An antibody Fv against FabG, mutation by mutation

We start with an antibody Fv that sits with both its heavy chain (HC) and light chain (LC) against the target, 3-oxoacyl-[acyl-carrier-protein] reductase FabG. Every structure and binding outcome here is computed, not measured.

The starting design: VH: QVQLVQSGAEVKKPGSSVKVSCKASGYTSTNYYVDWVRQAPGQGLEWIGGIADRKDPTNYNAKFQGRVTITVDKSTTTAYMELSSLRSEDTAVYFCAREDIYDDEISPEVWGQGTTVTVSS VL: DIQMTQSPSSLSASVGDRVTITCKASQSIDEDLAWYQQKPGKAPKFLIYAASTRASGVPDRFSGSGSGTDFTLTISSLQPEDFATYFCQQLHILPMTFGQGTKLEIK

The target: MQITSAAKPYPSGSIIMTASVAGLRANAGPTHYAASKAAVISLAQTCSYQLAGTGVRVNAICPGLIATNMTKHVYDMAELRGTQNKIGQLNPVQRGAVPDEVARVALFLGSDESSYVNGQAWAVCGGLSAGHPFVPDKTL

Co-folded model of the target and the binder:
């Protein structure tokens, strides 16, 4: 009984969970948010093993900053304050993602083209998760 | 879960200075913005100025330019607002407000409890 | 500076009423408007940003609308905890400026 639908993954070949870079790296979000997103990553890993032999894959997407209408306040305040270069300053692409850039990864993970990707936590973050964050230092 | 605790009430004479502190506790971001806002008795709110993280330029309302200095102490996570050449019309409650900025979430703006500054001759 | 004018200055209403508060900017501020709630002796609480987006934890009965110069805060069914003073704030140019406030009182 195999059902392959990204829109309705159970019972299907692909379950996609949304976590965050905050679940992978320190200082990307508030502590409680980061802990909850780390839990989602663990669920993707453990559920992929619990579904062994079913043909169902389980993966997490870990976005960095997404430039949406909901983040408009942060961009507008940064422009007003003259701090717009601070947004995305820890990622090499130096911007937030367009929502479609994350959505395309979800479509790939939902399709047979990703048939050997299972139990993963894929960062879609412009490189944010690849570097070491600066230690928060109240004396620098 | 960031909390802001401000210094206690002050009574000052005209011509003197006041320095109000605003200490952040809990888990804080390295990217943040602190605003200072005041409210005279029975009046609306007035923006004084603000400072981003530790190295960014300070923004001041021109009304207070030359009399106000806003600073941060990163080692204690404390922001300061110093207002000099006090006048009776500077009598107000002074609030700090802090917004922590994260890579993939907007943290809600948090306000201190307010500091009453009374300027009396 | 951009002047923000609220209307009405005060308003009496009953629990369950729908109320509307308006805010007018002296020049276009696009959607760069926030709404705040302030109870006596307390700091302001952030309600709405970007004219229409509720802050986290703000009940669905609060809604904002408008762009350009004319903005509206609506409370669809008043609750006892909603009696407070409401301020708009423009975030378009420095200095950031506030409306004079609208006091919402129990009838």
């Amino acid at each position: 009984m195999q059902i392959t639908s990204a829109a309705k993954p159970y019972p299907s070949g692909s379950i996609i969970m949304t976590a965050s870079v905050a679940g992978l790296r320190a200082n990307a979000g508030p502590t409680h948010y980061a802990a909850s997103k780390a839990a989602v990553i663990s669920l993707a890993q453990t559920c992929s093993y619990q579904l062994a032999g079913t043909g169902v894959r389980v993966n997490a997407i870990c976005p960095g900053l997404i430039a949406t209408n909901m983040t408009k306040h942060v961009y507008d305040m940064a422009e007003l304050r003259g701090t717009q270069n601070k947004i995305g300053q820890l990622n090499p692409v130096q911007r937030g993602a367009v929502p479609d850039e994350v959505a395309r990864v979800a479509l790939f993970l939902g399709s047979d083209e990703s048939s050997y990707v299972n139990g993963q936590a894929w960062a879609v973050c412009g490189g944010l998760s690849a570097g070491h964050p600066f230690v928060p230092d109240k004396t620098l | 879960q960031v909390q802001l605790v401000q210094s206690g009430a002050e009574v000052k004479k005209p011509g003197s200075s006041v320095k109000v502190s605003c200490k952040a506790s809990g888990y804080t971001s390295t990217n943040y913005y602190v605003d200072w806002v005041r409210q005279a008795p029975g009046q609306g709110l007035e923006w004084i100025g603000g400072i981003a993280d530790r190295k960014d330029p300070t923004n001041y309302n021109a009304k207070f330019q030359g009399r106000v200095t806003i600073t941060v102490d990163k080692s204690t996570t404390t922001a300061y607002m110093e207002l000099s050449s006090l006048r009776s019309e500077d009598t107000a409650v002074y609030f700090c407000a802090r917004e922590d900025i994260y890579d993939d979430e907007i943290s809600p703006e948090v306000w201190g409890q307010g500091t009453t500054v009374t300027v009396s001759s | 500076d951009i002047q923000m004018t609220q209307s009405p200055s005060s308003l009496s209403a009953s629990v369950g009423d729908r109320v509307t508060i308006t805010c007018k900017a002296s020049q276009s501020i696009d959607e760069d408007l926030a709404w705040y709630q302030q109870k006596p002796g307390k700091a302001p609480k952030f309600l709405i940003y970007a004219a229409s987006t509720r802050a986290s934890g703000v009940p669905d009965r609060f809604s904002g609308s408008g762009s350009g110069t004319d903005f509206t805060l609506t409370i669809s069914s008043l609750q006892p905890e909603d009696f407070a003073t409401y301020f708009c704030q423009q975030l378009h140019i420095l200095p950031m400026t506030f409306g004079q406030g609208t006091k919402l009182e129990i009838k």

Numbering runs sequentially along each chain, without an antibody scheme, and binder residues carry HC or LC. HC Asp35 and HC Glu99 form salt bridges with target Arg81, as HC Asp53 and HC Asp56 do with target Lys86. The CDR-H3 loop reaches from target Ala28 across to Val74, while CDR-L3 rests on target Met77 and Leu80.

Our first step is HC N59E, in CDR-H2, where the asparagine hydrogen-bonds to the backbone of target Arg81. The predicted affinity class is essentially unaltered, so the start remains the running best. Glutamate finds no lasting contact, which suggests that the bond is dispensable.

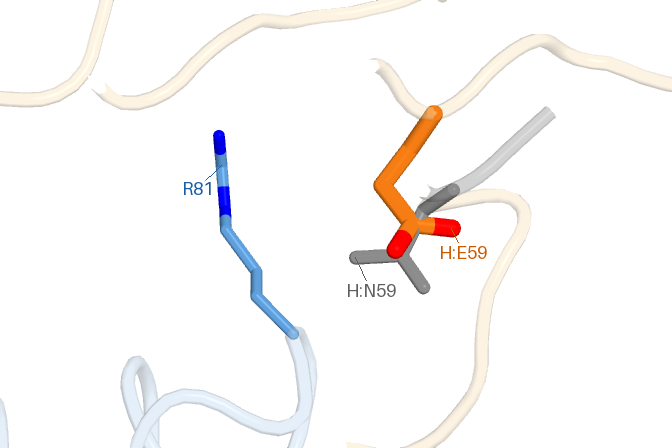
HC N59E beside target Arg81, with the old side chain gray, the new one orange and the target blue. Here and below, any dashes link polar atoms that lie close in one sampled model; a bond that most other predictions lack is treated as absent in the text.

Next come HC T28S and HC Y33R, in CDR-H1. The threonine has no steady partner, and the tyrosine lies against target Arg81. With these installed, the design is predicted to be an inferior binder, and we leave them behind. No reliable pose emerges. Repulsion between the new arginine and target Arg81 is plausible, though neither mutation is tested alone.

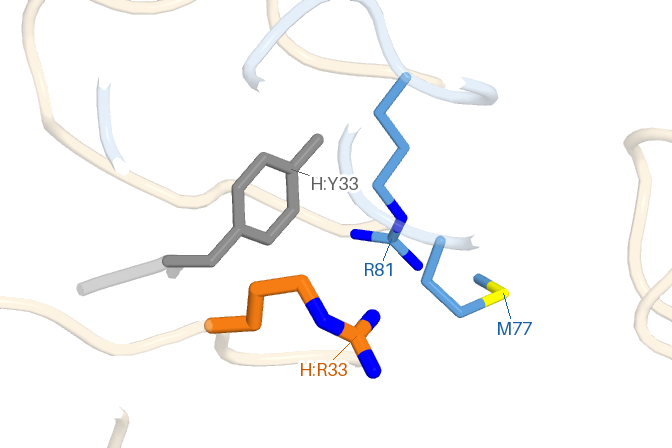
HC Y33R with target Met77 and Arg81.

Now we pair HC I106F, in CDR-H3, with LC E31D, in CDR-L1. The isoleucine touches target Thr71 and Val74, while the glutamate holds nothing steadily. If the binder takes on both, its predicted engagement is enhanced, and this becomes the running best. The phenylalanine lies on target His73 and Val74, the aspartate grazes target Lys72, and HC Asn31 gains a bond to the backbone of target Lys86. The ring may cover this helix better, but either mutation could be responsible.

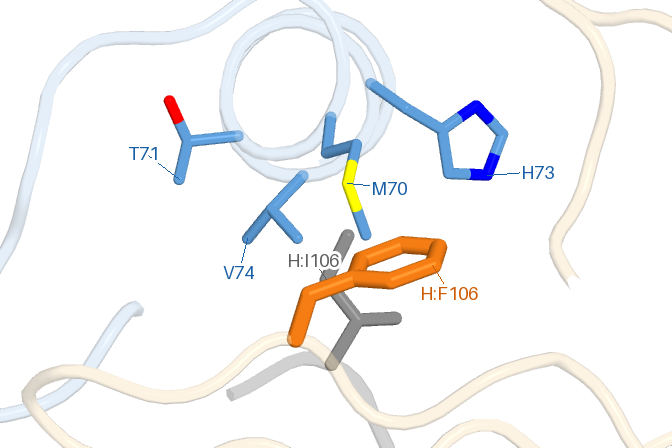
HC I106F with target Met70, Thr71, His73 and Val74.

HC F106P then takes that ring off target His73 and Val74. This variant's modelled binding is on par with that of the running best, so phenylalanine stays. Proline settles on target Met70 and Thr71, apparently trading one patch of the helix for another.

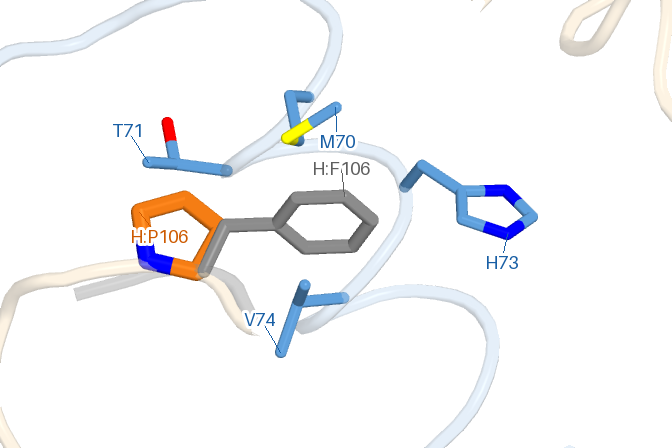
HC F106P with target Met70, Thr71, His73 and Val74.

The next step combines HC F106P with LC L94M, replacing the same ring and a CDR-L3 leucine that touches target Leu80. Scoring the pair suggests unchanged binding, and the running best stands. Proline again meets target Met70 and Thr71, while methionine reaches target Leu80 and Arg81, seemingly a fair substitute for leucine.

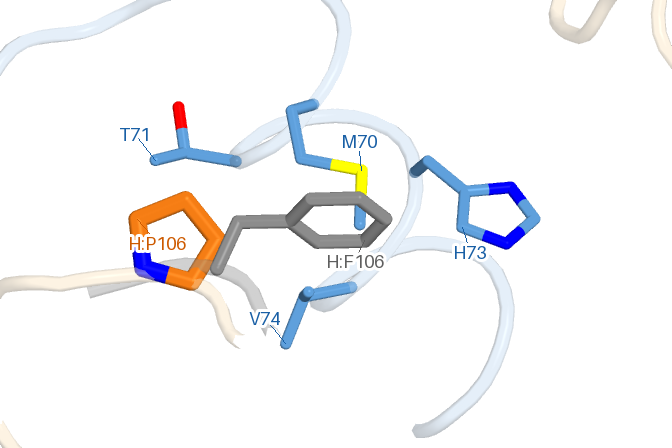
HC F106P among target Met70, Thr71, His73 and Val74.

Now consider HC Y27W, HC Y33R and HC D104Y. The tyrosines touch target Thr31 and Arg81, respectively. The CDR-H3 aspartate bonds backbone to backbone with target Ala28 and lies against Gly64, Leu65 and Leu128. The predicted affinity class is severely compromised, and the set is dropped. Without a trustworthy pose we can only infer why: HC Y33R again accompanies a loss, and the larger rings may add crowding.

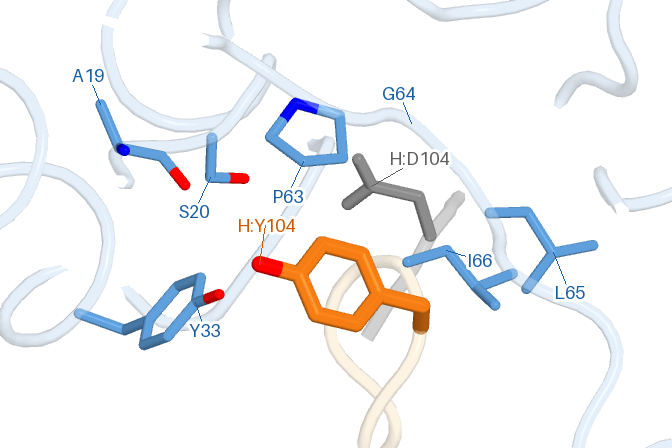
HC D104Y laid onto the earlier pose, near target Ser20, Gly64 and Leu65.

We turn to HC T30A and HC D103E. The threonine touches target Pro136. The aspartate, in CDR-H3, makes a salt bridge with target Arg25 and bonds to the backbones of Asn27 and Gln89. With both installed, we expect an equivalent binder, and neither is kept. Both new residues make only glancing contact, but HC Asp104 gains a hydrogen bond to target Ser20, which may compensate.

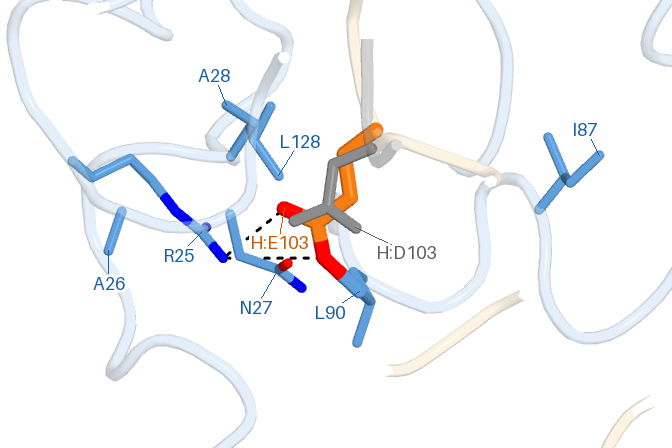
HC D103E with target Arg25, Asn27, Ala28 and Leu128.

Next are HC E105V and LC H92F. The glutamate lies along target Gly29, Pro30 and Tyr33, hydrogen-bonding to that tyrosine, and the histidine brushes target Leu80. If the binder takes these on, its modelled engagement is preserved, and the running best stays. Valine covers the same residues without the bond, and phenylalanine still only brushes target Leu80. Packing may matter more than charge at HC position 105.

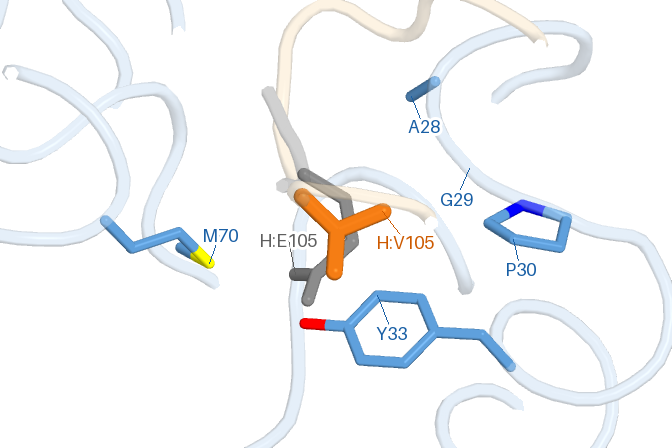
HC E105V with target Gly29, Pro30 and Tyr33.

HC N31P and HC Y102R replace an asparagine bonded to the backbone of target Lys86 and a tyrosine lying along target Asn27 through Pro30. This variant's computed binding is level with that of the running best, which we retain. Proline rests on target Lys86, arginine skims the loop, and the pose shifts. New contacts with target Gly82 and Leu90 may offset those lost.

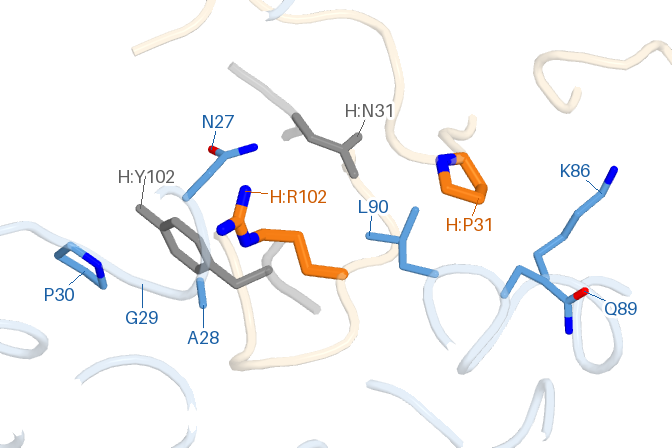
HC Y102R and HC N31P with target Asn27 through Pro30 and Lys86.

Now we take HC R54N, HC N59D and HC F106Q. The old residues contact, in turn, target Lys86, the Arg81 backbone, and His73 with Val74. Scoring them suggests little change in binding, so none carries forward. Asparagine loses steady contact, aspartate grazes target Arg81, and glutamine keeps target Val74. HC Glu99 loses its salt bridge to target Arg81 while LC Asp32 gains one to target Lys72, perhaps an even exchange.

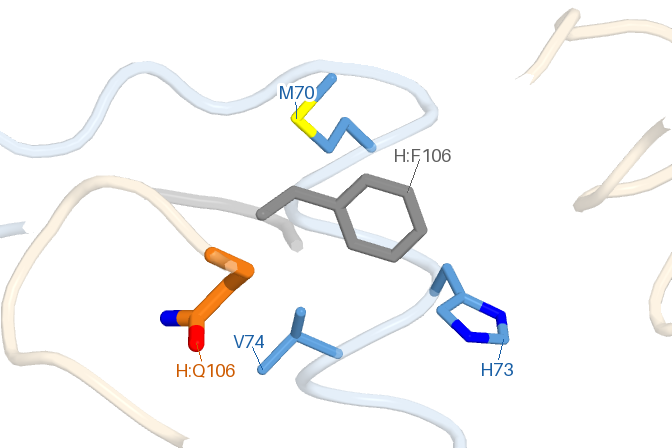
HC F106Q with target Met70, His73 and Val74.

HC D103L, on its own, removes the aspartate that pairs with target Arg25 and bonds to Asn27 and Gln89. The predicted affinity class is about the same, and the aspartate stays. Leucine lies instead against target Tyr75 and Ile87, so nonpolar packing may stand in for the polar contacts.

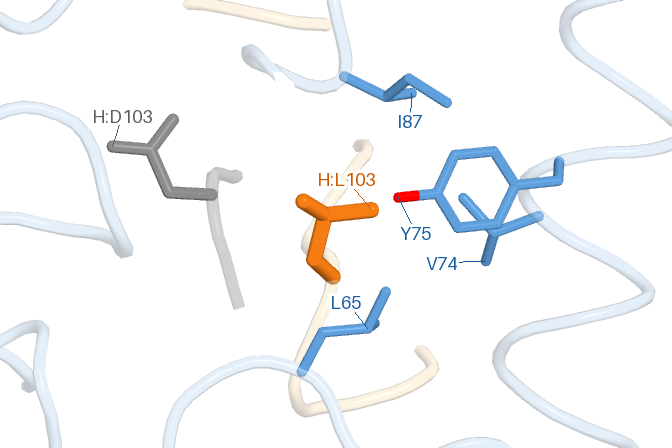
HC D103L with target Tyr75 and Ile87, the old binder laid onto the new pose.

The following step joins HC N59W, HC I101P and LC L94F. The asparagine bonds to the backbone of target Arg81, the isoleucine touches target Ile87, and the leucine touches target Leu80. With these installed, the prediction is a greatly inferior binder, and we discard them. There is no dependable pose to inspect. Proline might distort CDR-H3, or the rings might crowd the target helix.

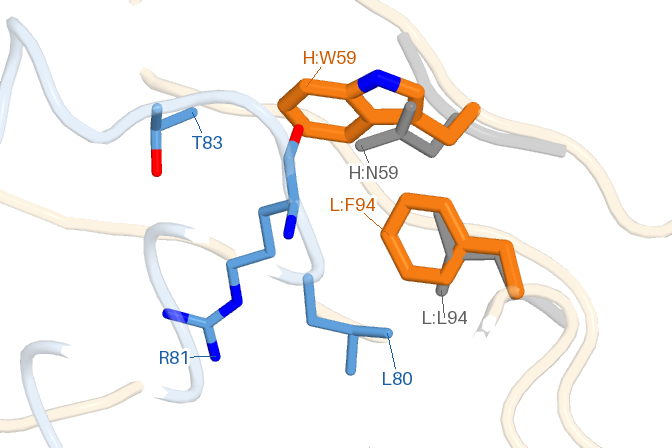
LC L94F and HC N59W laid onto the earlier pose, near target Leu80, Arg81 and Thr83.

Now HC D104V comes with HC F106P and LC L94M. The aspartate sits against target Ala28, Gly64, Leu65 and Leu128, the phenylalanine on target His73 and Val74, and the leucine on target Leu80. If the binder takes on all three, its predicted engagement is greatly enhanced, and this becomes the running best. Valine keeps the backbone bond to target Ala28 and nestles against Ala28, Gly64 and Leu65. Proline and methionine repeat their earlier contacts. That pair alone is neutral, so valine appears to make the difference, at least in their company. It probably spares the cost of burying a charge on a nonpolar patch.

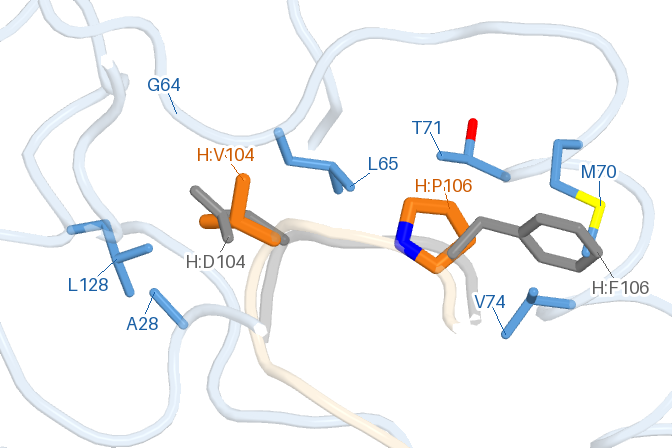
HC D104V and HC F106P with target Ala28, Gly64, Leu65, Met70 and Thr71.

From there, HC I101F replaces a CDR-H3 isoleucine that now only skims target Lys86, Ile87 and Gly88. This variant's modelled binding is stronger than that of the running best, and it takes over. Phenylalanine presses against target Val74, Lys86 and Ile87. It likely fills loosely occupied space, outweighing the loss of the bond from HC Asn31 to target Lys86.

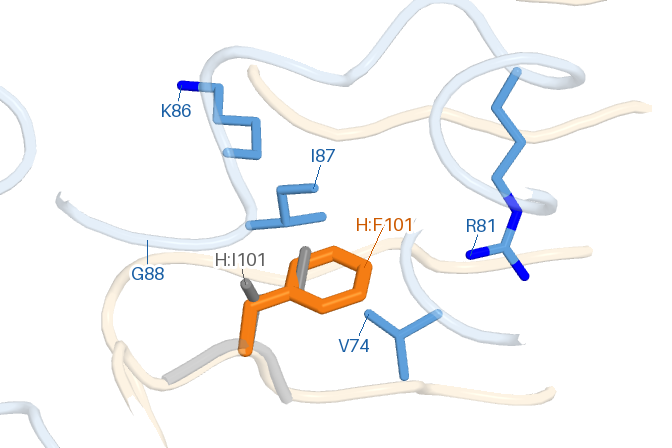
HC I101F with target Val74, Lys86 and Ile87.

Next come HC S29N, HC E105I and LC L91Y. The serine grazes target Asn27, the glutamate contacts target Ala28, Pro30 and Tyr33, and the leucine rests on target Met77. Scoring the set suggests much poorer binding, so we drop it. Asparagine has no stable partner, isoleucine keeps the packing without the bond to target Tyr33, and tyrosine adds a bond to target His73. Meanwhile HC Phe101 loses target Val74, and LC Asp31 pairs with target Lys72 but nears the like-charged Asp76. These rearrangements may be costly, but no single mutation can be blamed.

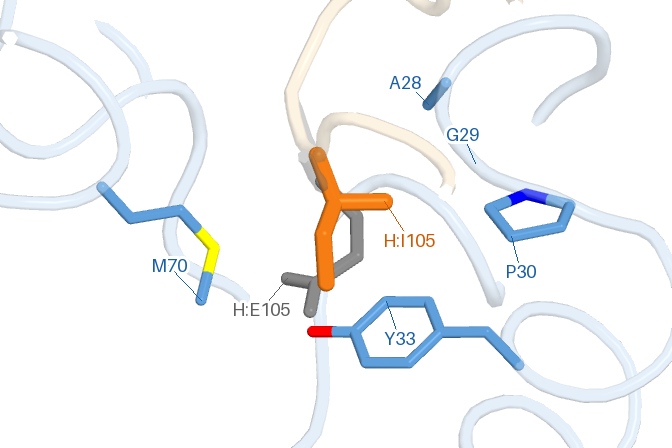
HC E105I with target Ala28, Gly29, Pro30 and Tyr33.

HC E105Y changes only that glutamate, which touches target Pro30 and bonds to Tyr33 and the Ala28 backbone. The predicted affinity class is compromised, and glutamate stays. Tyrosine still touches target Pro30 and Tyr33, but the bonds disappear and HC Tyr102 loses target Asn27. Since valine is tolerated in an earlier design, bulk disturbing the loop seems a likelier cause than lost charge.

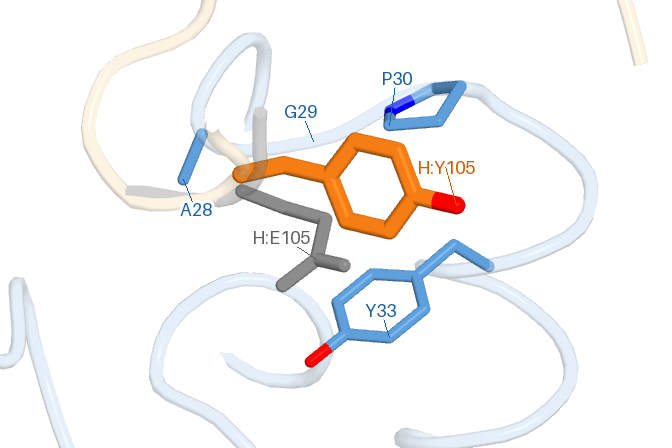
HC E105Y with target Ala28, Gly29, Pro30 and Tyr33.

Now we combine HC D103L, HC E105Y and LC Y49S. The aspartate contacts target Asn27, Ala28, Gly88 and Gln89, and the glutamate target Ala28, Pro30 and Tyr33. The framework tyrosine covers target Asn69, Met70 and His73, bonding to the Met70 backbone. With these installed, we expect a far inferior binder, and none is kept. Leucine and the new tyrosine retain much of the packing, but serine reaches only target His73. HC E105Y already hurts alone, and HC D103L is neutral in an earlier design, so LC Y49S is the suspect for the extra loss, though unproven.

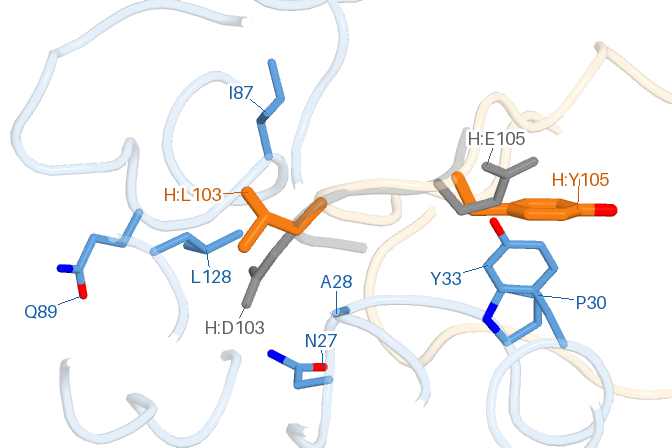
HC D103L and HC E105Y with target Asn27, Ala28, Pro30, Tyr33 and Gln89.

The overall best design therefore carries HC I101F, HC D104V, HC I106P, LC E31D and LC L94M. It is predicted to bind far better than the start, with a confidently modelled interface.

Its sequence: VH: QVQLVQSGAEVKKPGSSVKVSCKASGYTSTNYYVDWVRQAPGQGLEWIGGIADRKDPTNYNAKFQGRVTITVDKSTTTAYMELSSLRSEDTAVYFCAREDFYDVEPSPEVWGQGTTVTVSS VL: DIQMTQSPSSLSASVGDRVTITCKASQSIDDDLAWYQQKPGKAPKFLIYAASTRASGVPDRFSGSGSGTDFTLTISSLQPEDFATYFCQQLHIMPMTFGQGTKLEIK

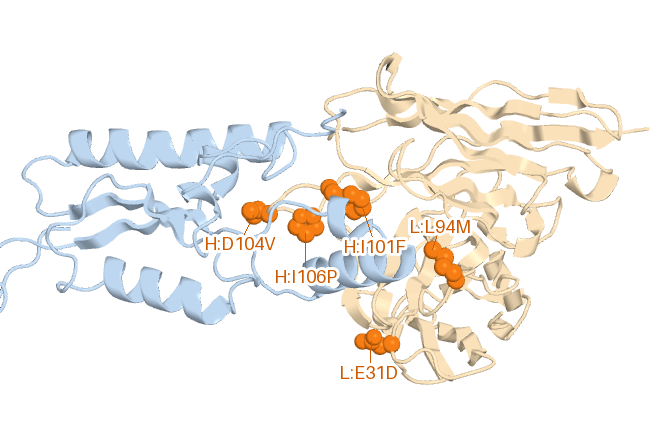
The whole final complex, with the target pale blue, the binder pale orange and side chains that differ from the start as orange spheres.

So what does this target want? Most clearly, the predictions favor a compact nonpolar residue, HC Val104, against target Ala28, Gly64 and Leu65, and an aromatic one, HC Phe101, against target Val74, Lys86 and Ile87. The favored design retains HC Asp35 and HC Glu99 around target Arg81, and HC Asp53 and HC Asp56 around target Lys86, though these acids are never varied. It also keeps HC Tyr33 and LC Tyr49 on the target's helices, and HC Glu105 beside target Tyr33. There is more freedom at HC position 106, where phenylalanine and proline fare alike, and at LC position 94, which accepts leucine or methionine.

The predictions disfavor tyrosine at HC position 105. Less certainly, because these mutations come in groups, they argue against arginine at HC position 33, proline at HC position 101, shrinking LC Tyr49, and large rings at HC positions 59 and 104 or LC positions 91 and 94. What they favor is nonpolar side chains sized to the available space, with acids kept beside the target's positive charges.